The target is RelE from Methylobacteriaceae, the toxin of a toxin–antitoxin addiction module.

Target sequence: MRIYATSAFARLAGKEGVSDADLIDAVERAERGQIDGPIGKLLIKQRIARPAQGRARGFRAILAHKVGEVVVFLYLFPKSARANLTGPERAAYQDYAETLTRHTEADFARLVAERGWRQIG

The binder is a 65-residue miniprotein with three helices.

Starting sequence: MSKEEIDEIFDEFEKLFEKYKKKLEEKGNKKKLKELMKMYFAFQEADADEKEKILKIFKIIFKEQ

Modelled complex:
């Protein structure tokens, strides 16, 4: 299982103090079929758990998820109110998720090494 | 390009992305929203020099305020 974050996601997660452990937990839950909102087979909305008590102030993320193979964290948002994607926005995320599942390990390694992406775990 | 310059490009891009997305959603402009999202994804995969070029084009296409 390979876990990546886009450059924008990685940057915002760092600013907000979202740890790699928080992201790994979100992926492990998704691998067990425990997701906050299915958007499609390759695209999910997922809660980022915070061990501290801030339940109403939690984060959510949009993930490209090919079960057992690859996860890419695409978008981080701090409140559930921002979880409502517009139709065009959702379609664009869906198209990109499909593209990402066809990226090779070498493509992701280049993105991590050279383009500000992160590999988690 | 320095780390500080790259961070500034990111900060400006993210700020403008959210601003333009909100405006286009309010107008219901589906075609421009799709174009906006494609540029957002291209930005994620671009190297530093290309990120700067994408930001400049982004402002032109979406009429930076």
């Amino acid at each position: 299982m390979r876990i990546y974050a886009t450059s924008a996601f990685a940057r915002l997660a760092g600013k907000e103090g979202v740890s790699d452990a928080d992201l790994i937990d979100a992926v492990e839950r998704a691998e067990r079929g425990q997701i906050d909102g299915p958007i499609g087979k390759l695209l999910i909305k997922q809660r980022i758990a915070r061990p501290a008590q801030g339940r109403a102030r939690g984060f959510r993320a949009i993930l490209a998820h090919k079960v057992g193979e690859v996860v890419v964290f695409l978008y981080l948002f701090p409140k559930s109110a921002r979880a409502n994607l517009t139709g065009p926005e959702r379609a664009a995320y869906q198209d990109y998720a499909e593209t990402l599942t066809r990226h090779t390990e070498a493509d992701f390694a280049r993105l991590v090494a050279e383009r500000g992406w992160r590999q988690i775990g | 390009m320095s780390k500080e310059e790259i961070d500034e490009i990111f900060d400006e891009f993210e700020k403008l992305f959210e601003k333009y997305k909100k405006k286009l959603e309010e107008k219901g402009n589906k075609k421009k929203l799709k174009e906006l999202m494609k540029m957002y994804f291209a930005f994620q995969e671009a190297d530093a020099d290309e990120k700067e070029k994408i930001l400049k084009i982004f402002k032109i296409i979406f009429k930076e305020q």

The site on the target takes in the helix carrying Ser7, Ala8, Arg11 and Lys15, a strand bearing Tyr75, the helix running through Pro88 to Tyr96, and loop residues such as Arg115 and Trp117. All structures and binding outcomes here are computed, not measured. Each mutant changes the binder and is compared with the best design so far.

Problem: Is Glu14Ile + Tyr40Phe predicted to bind more poorly than the starting design?

Solution: No, it is predicted to bind better, and both changes are kept. In helix 1, Glu14 only grazes the target's Ala8, Arg11 and Lys15, while Ile14 grazes Ala8, Leu12 and Tyr75. In helix 2, Phe40 keeps the tyrosine's contact with target Ala8 and adds Tyr75. Shedding polar groups probably suits this nonpolar patch, though neither change can take the credit alone.

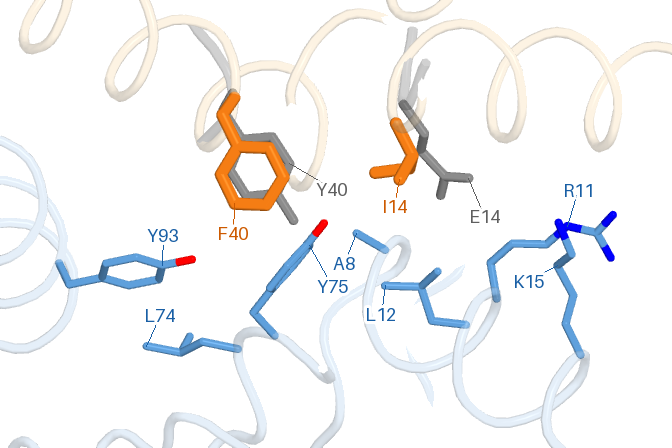
Glu14Ile + Tyr40Phe near target Ala8, Leu12 and Tyr75, with old side chains gray, new ones orange and target residues blue. Each close-up shows one of several predicted models, with close polar atoms joined by dashes; a bond that most other predictions lack is treated as absent in the text.

Problem: You need predicted binding at least as good as the best design so far. Does Glu18Lys + Lys51Arg clear that bar?

Solution: Yes, it roughly matches it, but is not adopted. Lys18, in helix 1, loses the glutamate's hydrogen bond to target Tyr75. Arg51, in helix 3, keeps the lysine's bond to the backbone of target Arg115 and adds one to Ser7. The effects may cancel.

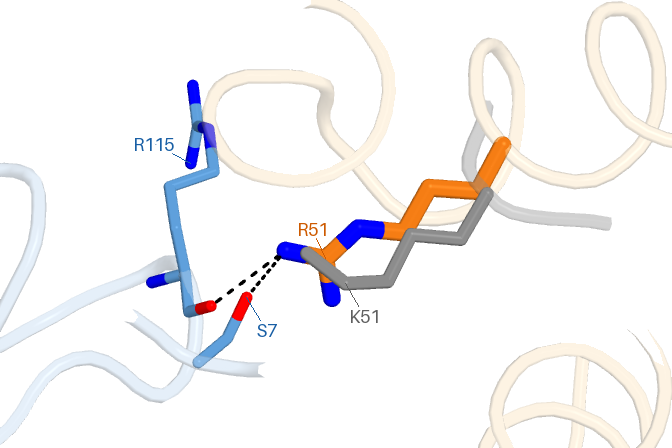
Lys51Arg with target Ser7 and Arg115.

Problem: What is the expected outcome of Ile14Met + Lys51Ala?

Solution: Probably diminished binding. Met14 rests more firmly than isoleucine against the target's Ala8 and Tyr75, but Ala51 cannot hydrogen-bond to the Arg115 backbone. That lost bond may outweigh the added packing.

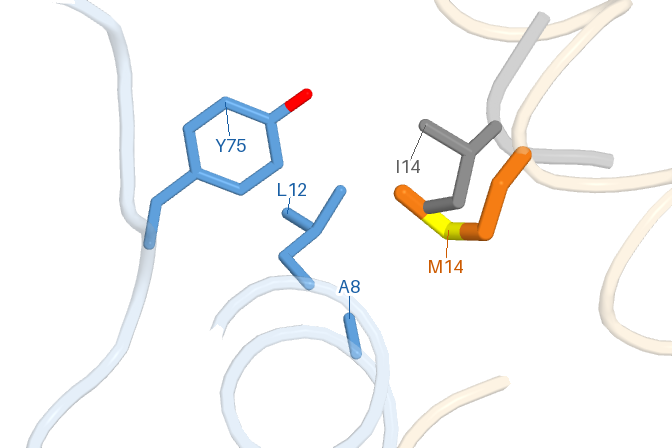
Ile14Met with target Ala8, Leu12 and Tyr75.

Problem: Is Glu18Val + Lys34Phe a predicted gain, a loss, or neutral?

Solution: A large loss. Previously Glu18 hydrogen-bonds to target Tyr75, and Lys34, in helix 2, lies against Pro88. The mutant cannot be placed reliably on the target, so there are no new contacts to explain the result.

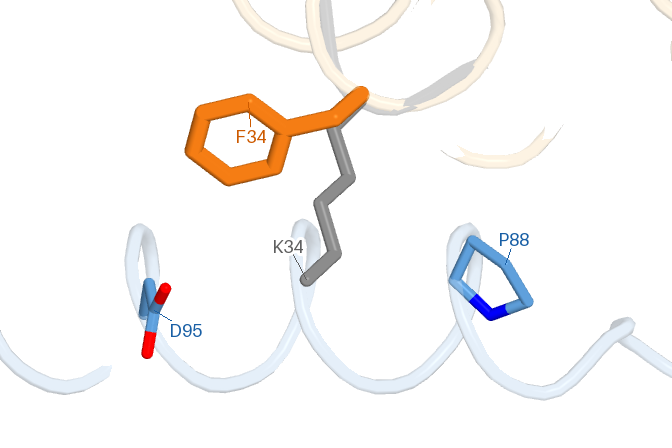
Lys34Phe, overlaid on the earlier design's pose, with target Pro88 and Asp95.

Problem: How would you describe the predicted effect of Phe43Tyr?

Solution: Essentially unchanged binding, so Phe43 stays. Either ring at this helix 2 position merely brushes target Ser7, and the added hydroxyl finds no partner on the target.

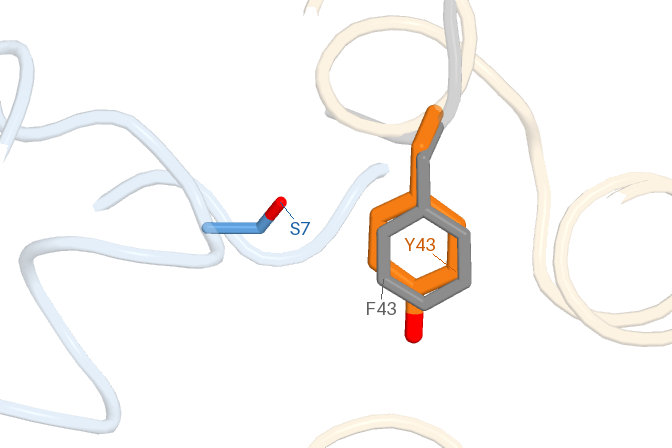
Phe43Tyr with target Ser7.

Problem: Is Lys34Tyr + Asp47Thr predicted to be a poorer binder than the best design so far?

Solution: No, a better one, and both changes are carried forward. Where Lys34 meets target Pro88, Tyr34 lays its ring on Ala91 and Ala92 and hydrogen-bonds to Asp95. Loop residue 47 leans on target Arg115 before and after. The tyrosine's new contacts are the likelier cause, although it is not tested alone.

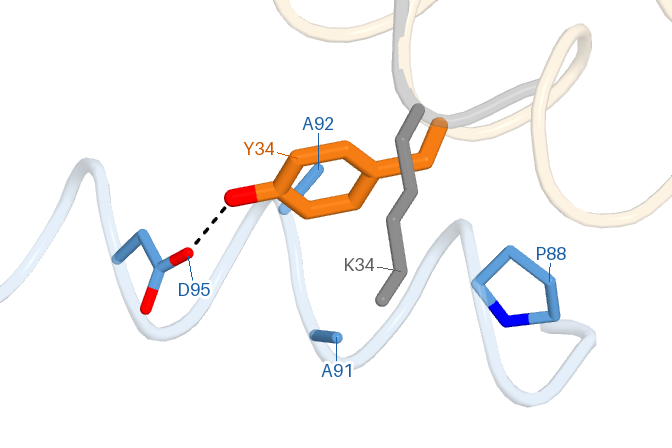
Lys34Tyr with target Pro88, Ala91, Ala92 and Asp95.

Problem: Does Lys30Asp at least equal the best design so far in predicted binding?

Solution: Yes, it comes out about level, and Lys30 is retained. Both side chains at this helix 2 position touch target Pro88, which has no charge to favor either.

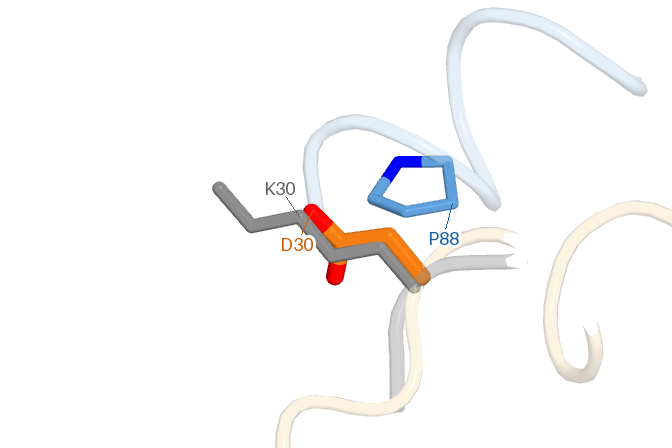
Lys30Asp with target Pro88.

Problem: What should we expect from Lys21His + Ala46Tyr?

Solution: Probably much weaker binding. In helix 1, Lys21 forms a salt bridge with target Glu89, which His21 reduces to a hydrogen bond. Loop residue 46 hardly reaches target Arg115 as alanine or tyrosine. The lost charge pair could be responsible, as could the bulk added to the loop.

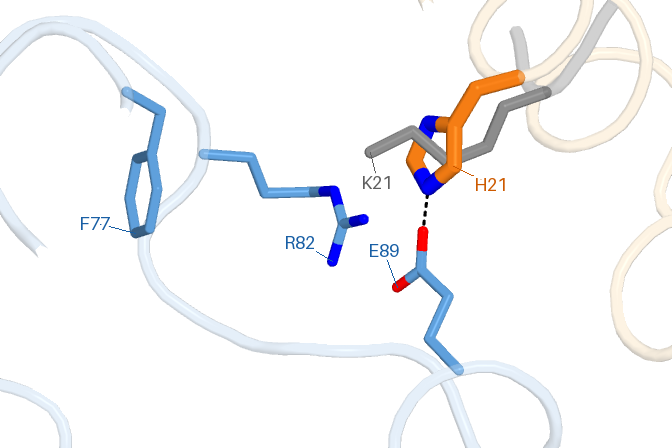
Lys21His with target Phe77, Arg82 and Glu89.

Problem: Would you label Phe17Lys + Lys51Tyr a predicted gain, a loss, or neutral?

Solution: A loss. Phe17, in helix 1, sits against target Tyr75, which Lys17 only skims. Tyr51 gives up the hydrogen bond to the target's Arg115 backbone. Each change weakens a contact, so either may contribute.

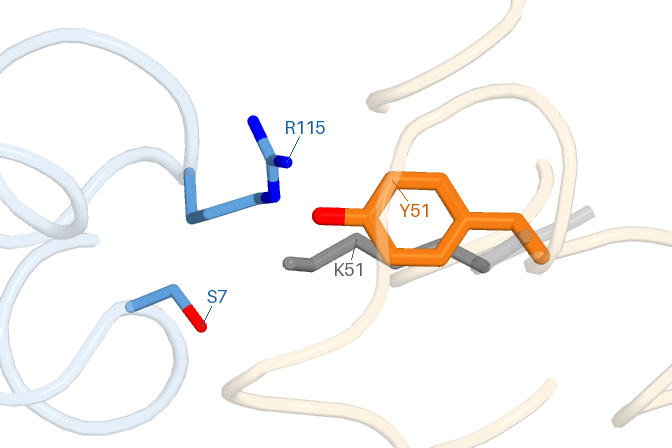
Lys51Tyr with target Ser7 and Arg115.

Problem: Characterise the computed outcome of Asp7Trp + Tyr34Phe.

Solution: Impaired binding. Trp7, in helix 1, still touches target Arg11 but lacks the aspartate's salt bridge. Phe34 covers target Pro88, Ala91 and Ala92 but has no hydroxyl for Asp95. Packing alone apparently fails to replace these polar links.

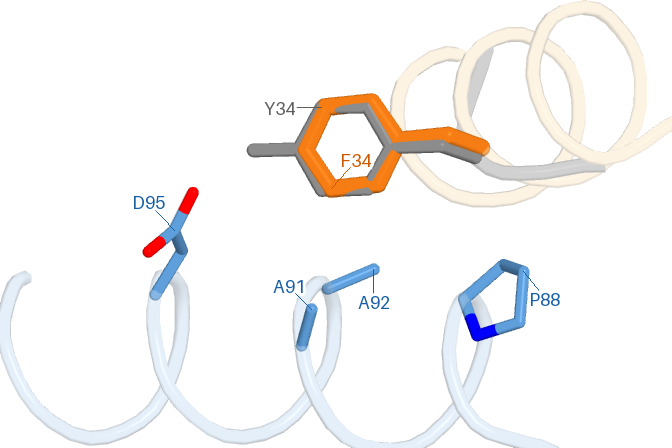
Tyr34Phe with target Pro88, Ala91, Ala92 and Asp95.

Problem: Is Lys30Tyr + Leu33Pro expected to bind more poorly than the best design so far?

Solution: Yes, more poorly. Residue 30 stays against target Pro88, while Pro33 keeps the leucine's contact with Pro88 but loses Thr86. Proline also lacks the backbone NH that a helix uses for hydrogen bonding, so it may distort helix 2.

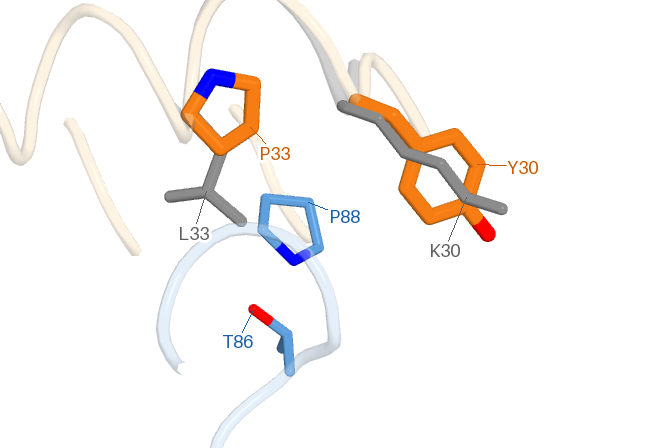
Lys30Tyr + Leu33Pro with target Thr86 and Pro88.

Problem: If the bar is the predicted binding of the best design so far, does Asp49Glu reach it?

Solution: Yes, it is about the same, and Asp49 stays. This helix 3 position makes no lasting contact with the target in either form, and its charge is preserved.

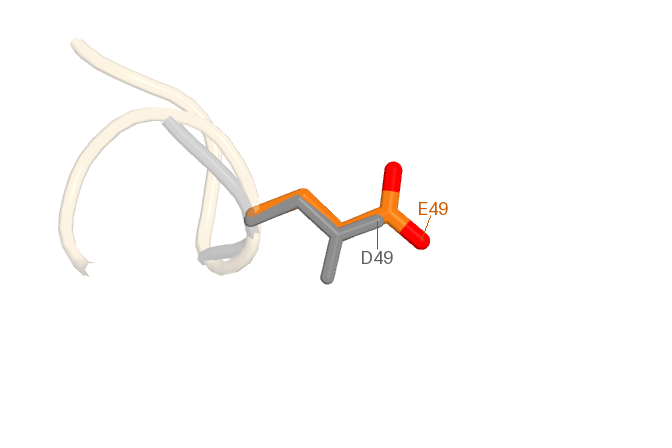
Asp49Glu, with no target residue near enough to be drawn.

Problem: What is the likely outcome of Ala46Phe + Thr47Ile?

Solution: Binding is predicted to fall sharply. The contacts do not show why: residue 46 still grazes target Arg115, and residue 47 still leans on it. Both mutants with a ring at 46 fare badly, hinting that this loop tolerates little bulk, but each carries a second change.

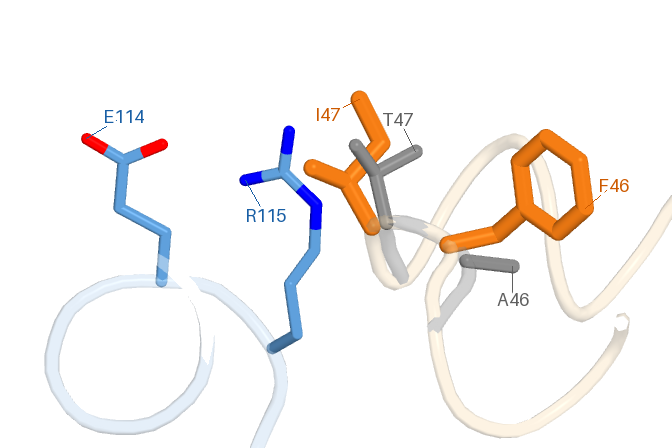
Ala46Phe + Thr47Ile with target Glu114 and Arg115.

Problem: Gain, loss or neutral: what is predicted for Phe10Met?

Solution: A gain, and Met10 is kept. Like the phenylalanine, it lies against the target's Ser7 and Arg11. Nearby, binder Ile14 now settles onto target Ala8 and Arg11, and binder Asp11 onto Lys15. The slimmer, flexible side chain may let helix 1 fit more closely.

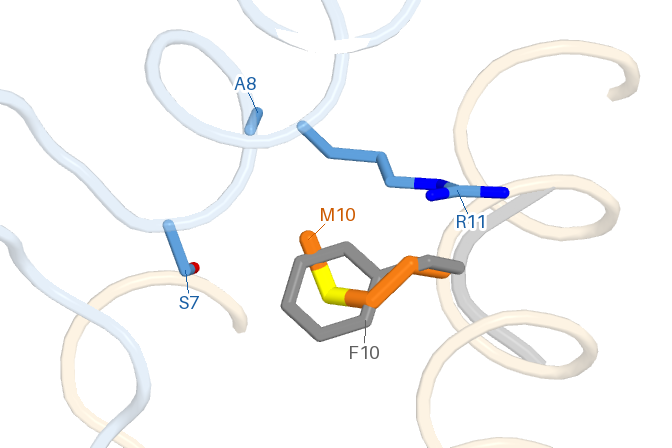
Phe10Met with target Ser7, Ala8 and Arg11.

Problem: Describe the modelled effect of Gln44Asn.

Solution: Binding is about unchanged, so Gln44 remains. This helix 2 residue hydrogen-bonds to the target's Ser7, Ala8 and Trp117. The shorter asparagine keeps these partners and adds a bond to Thr6, but loses packing against Ala8 and Trp117. Either amide seems to serve.

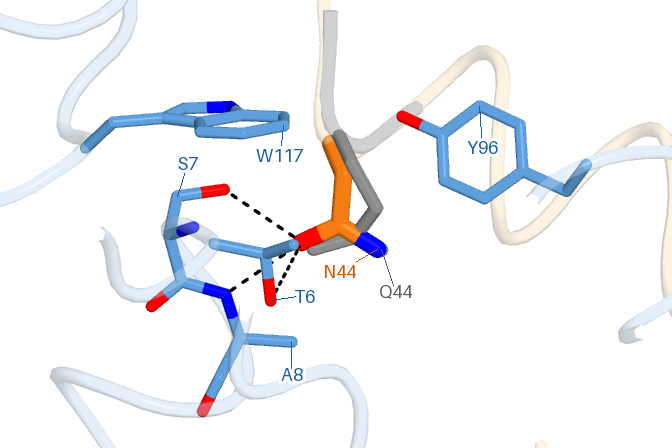
Gln44Asn with target Thr6, Ser7, Ala8 and Trp117.

Problem: Is Glu45Arg a poorer binder than the best design so far, as predicted?

Solution: No, an equivalent one, and it is not adopted. At the end of helix 2, both side chains hydrogen-bond to the target's Tyr96 and His103 and lie against Leu111. Reach and hydrogen bonding appear to matter more here than charge.

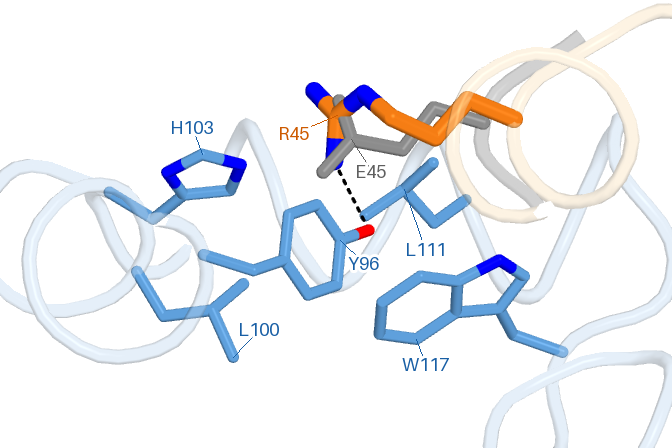
Glu45Arg with target Tyr96, His103 and Leu111.

Problem: You want to lose no predicted binding. Does Lys30Glu qualify?

Solution: Yes, it roughly ties, and Lys30 stays. Glutamate touches target Pro88 as lysine and aspartate do, again suggesting indifference to charge.

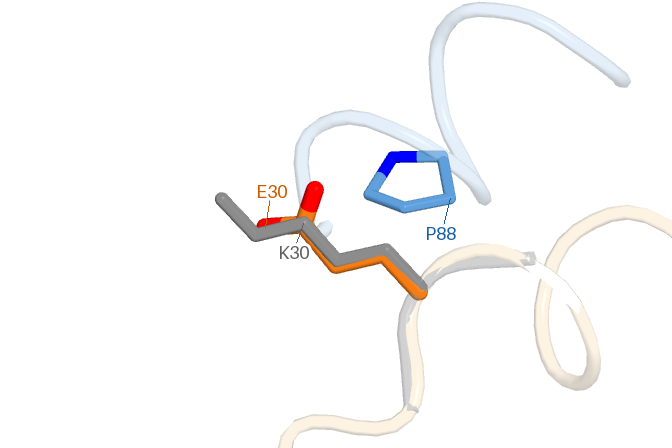
Lys30Glu with target Pro88.

Problem: What binding outcome is expected for Ile14Thr + Met37Phe?

Solution: Probably greatly diminished binding. Ile14 fits against the target's Ala8, Arg11 and Leu12, whereas the smaller, polar Thr14 only brushes Leu12. In helix 2, Phe37 meets target Glu89, Ala92 and Tyr93 just as methionine does. The lost packing at 14 is the visible explanation, though the rigid ring at 37 may also fit poorly.

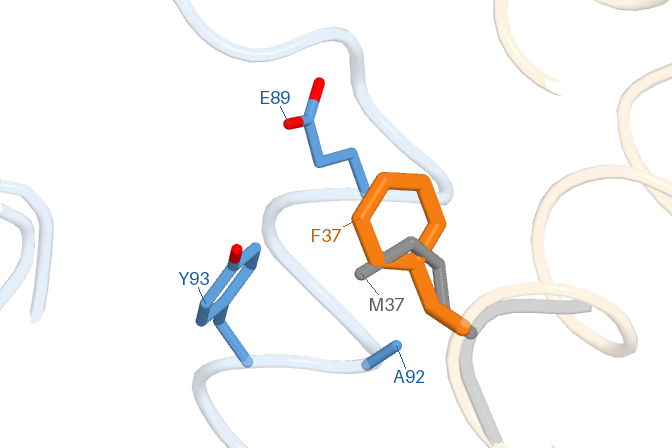
Met37Phe with target Glu89, Ala92 and Tyr93.

The best design overall carries Phe10Met + Glu14Ile + Lys34Tyr + Tyr40Phe + Asp47Thr. It is predicted to bind far better than the starting design, with a confidently modelled interface.

Final sequence: MSKEEIDEIMDEFIKLFEKYKKKLEEKGNKKKLYELMKMFFAFQEATADEKEKILKIFKIIFKEQ

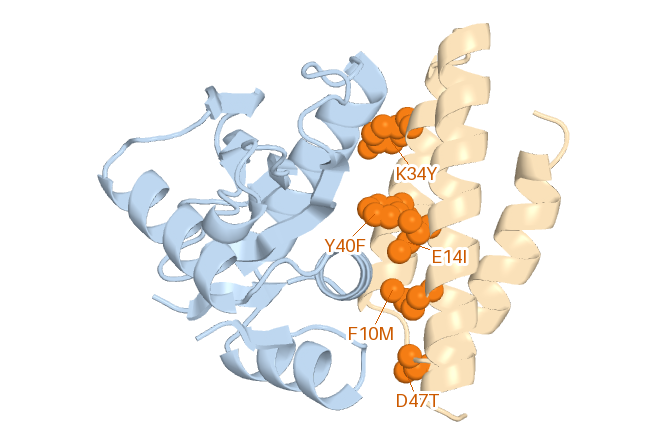
The final complex, with the target pale blue, the binder pale orange and the side chains that differ from the start as orange spheres.

The predictions favor a nonpolar binder face made of Met10, Ile14, Phe17 and Phe40 over the target's Ala8, Leu12, Tyr75 and their neighbors. Binder Leu33, Met37 and Phe41 cover the target surface from Pro88 to Tyr96, joined by Tyr34, whose ring packs while its hydroxyl reaches Asp95.

Around this face, they favor polar partners: binder Asp7 and Asp11 for target Arg11 and Lys15, Glu18 for Tyr75, and Lys21 for Glu89. Position 44 suits an amide, 45 a long hydrogen-bonding side chain, and 51 a lysine or perhaps arginine that reaches the target's Arg115 backbone. Positions 30 and 45 tolerate either charge, and 43 and 49 accept conservative changes.

The predictions argue against proline at 33, rings at 46, a small polar residue at 14, and trading salt bridges or hydrogen bonds for bulk. These warnings come from paired changes, so each is less certain on its own.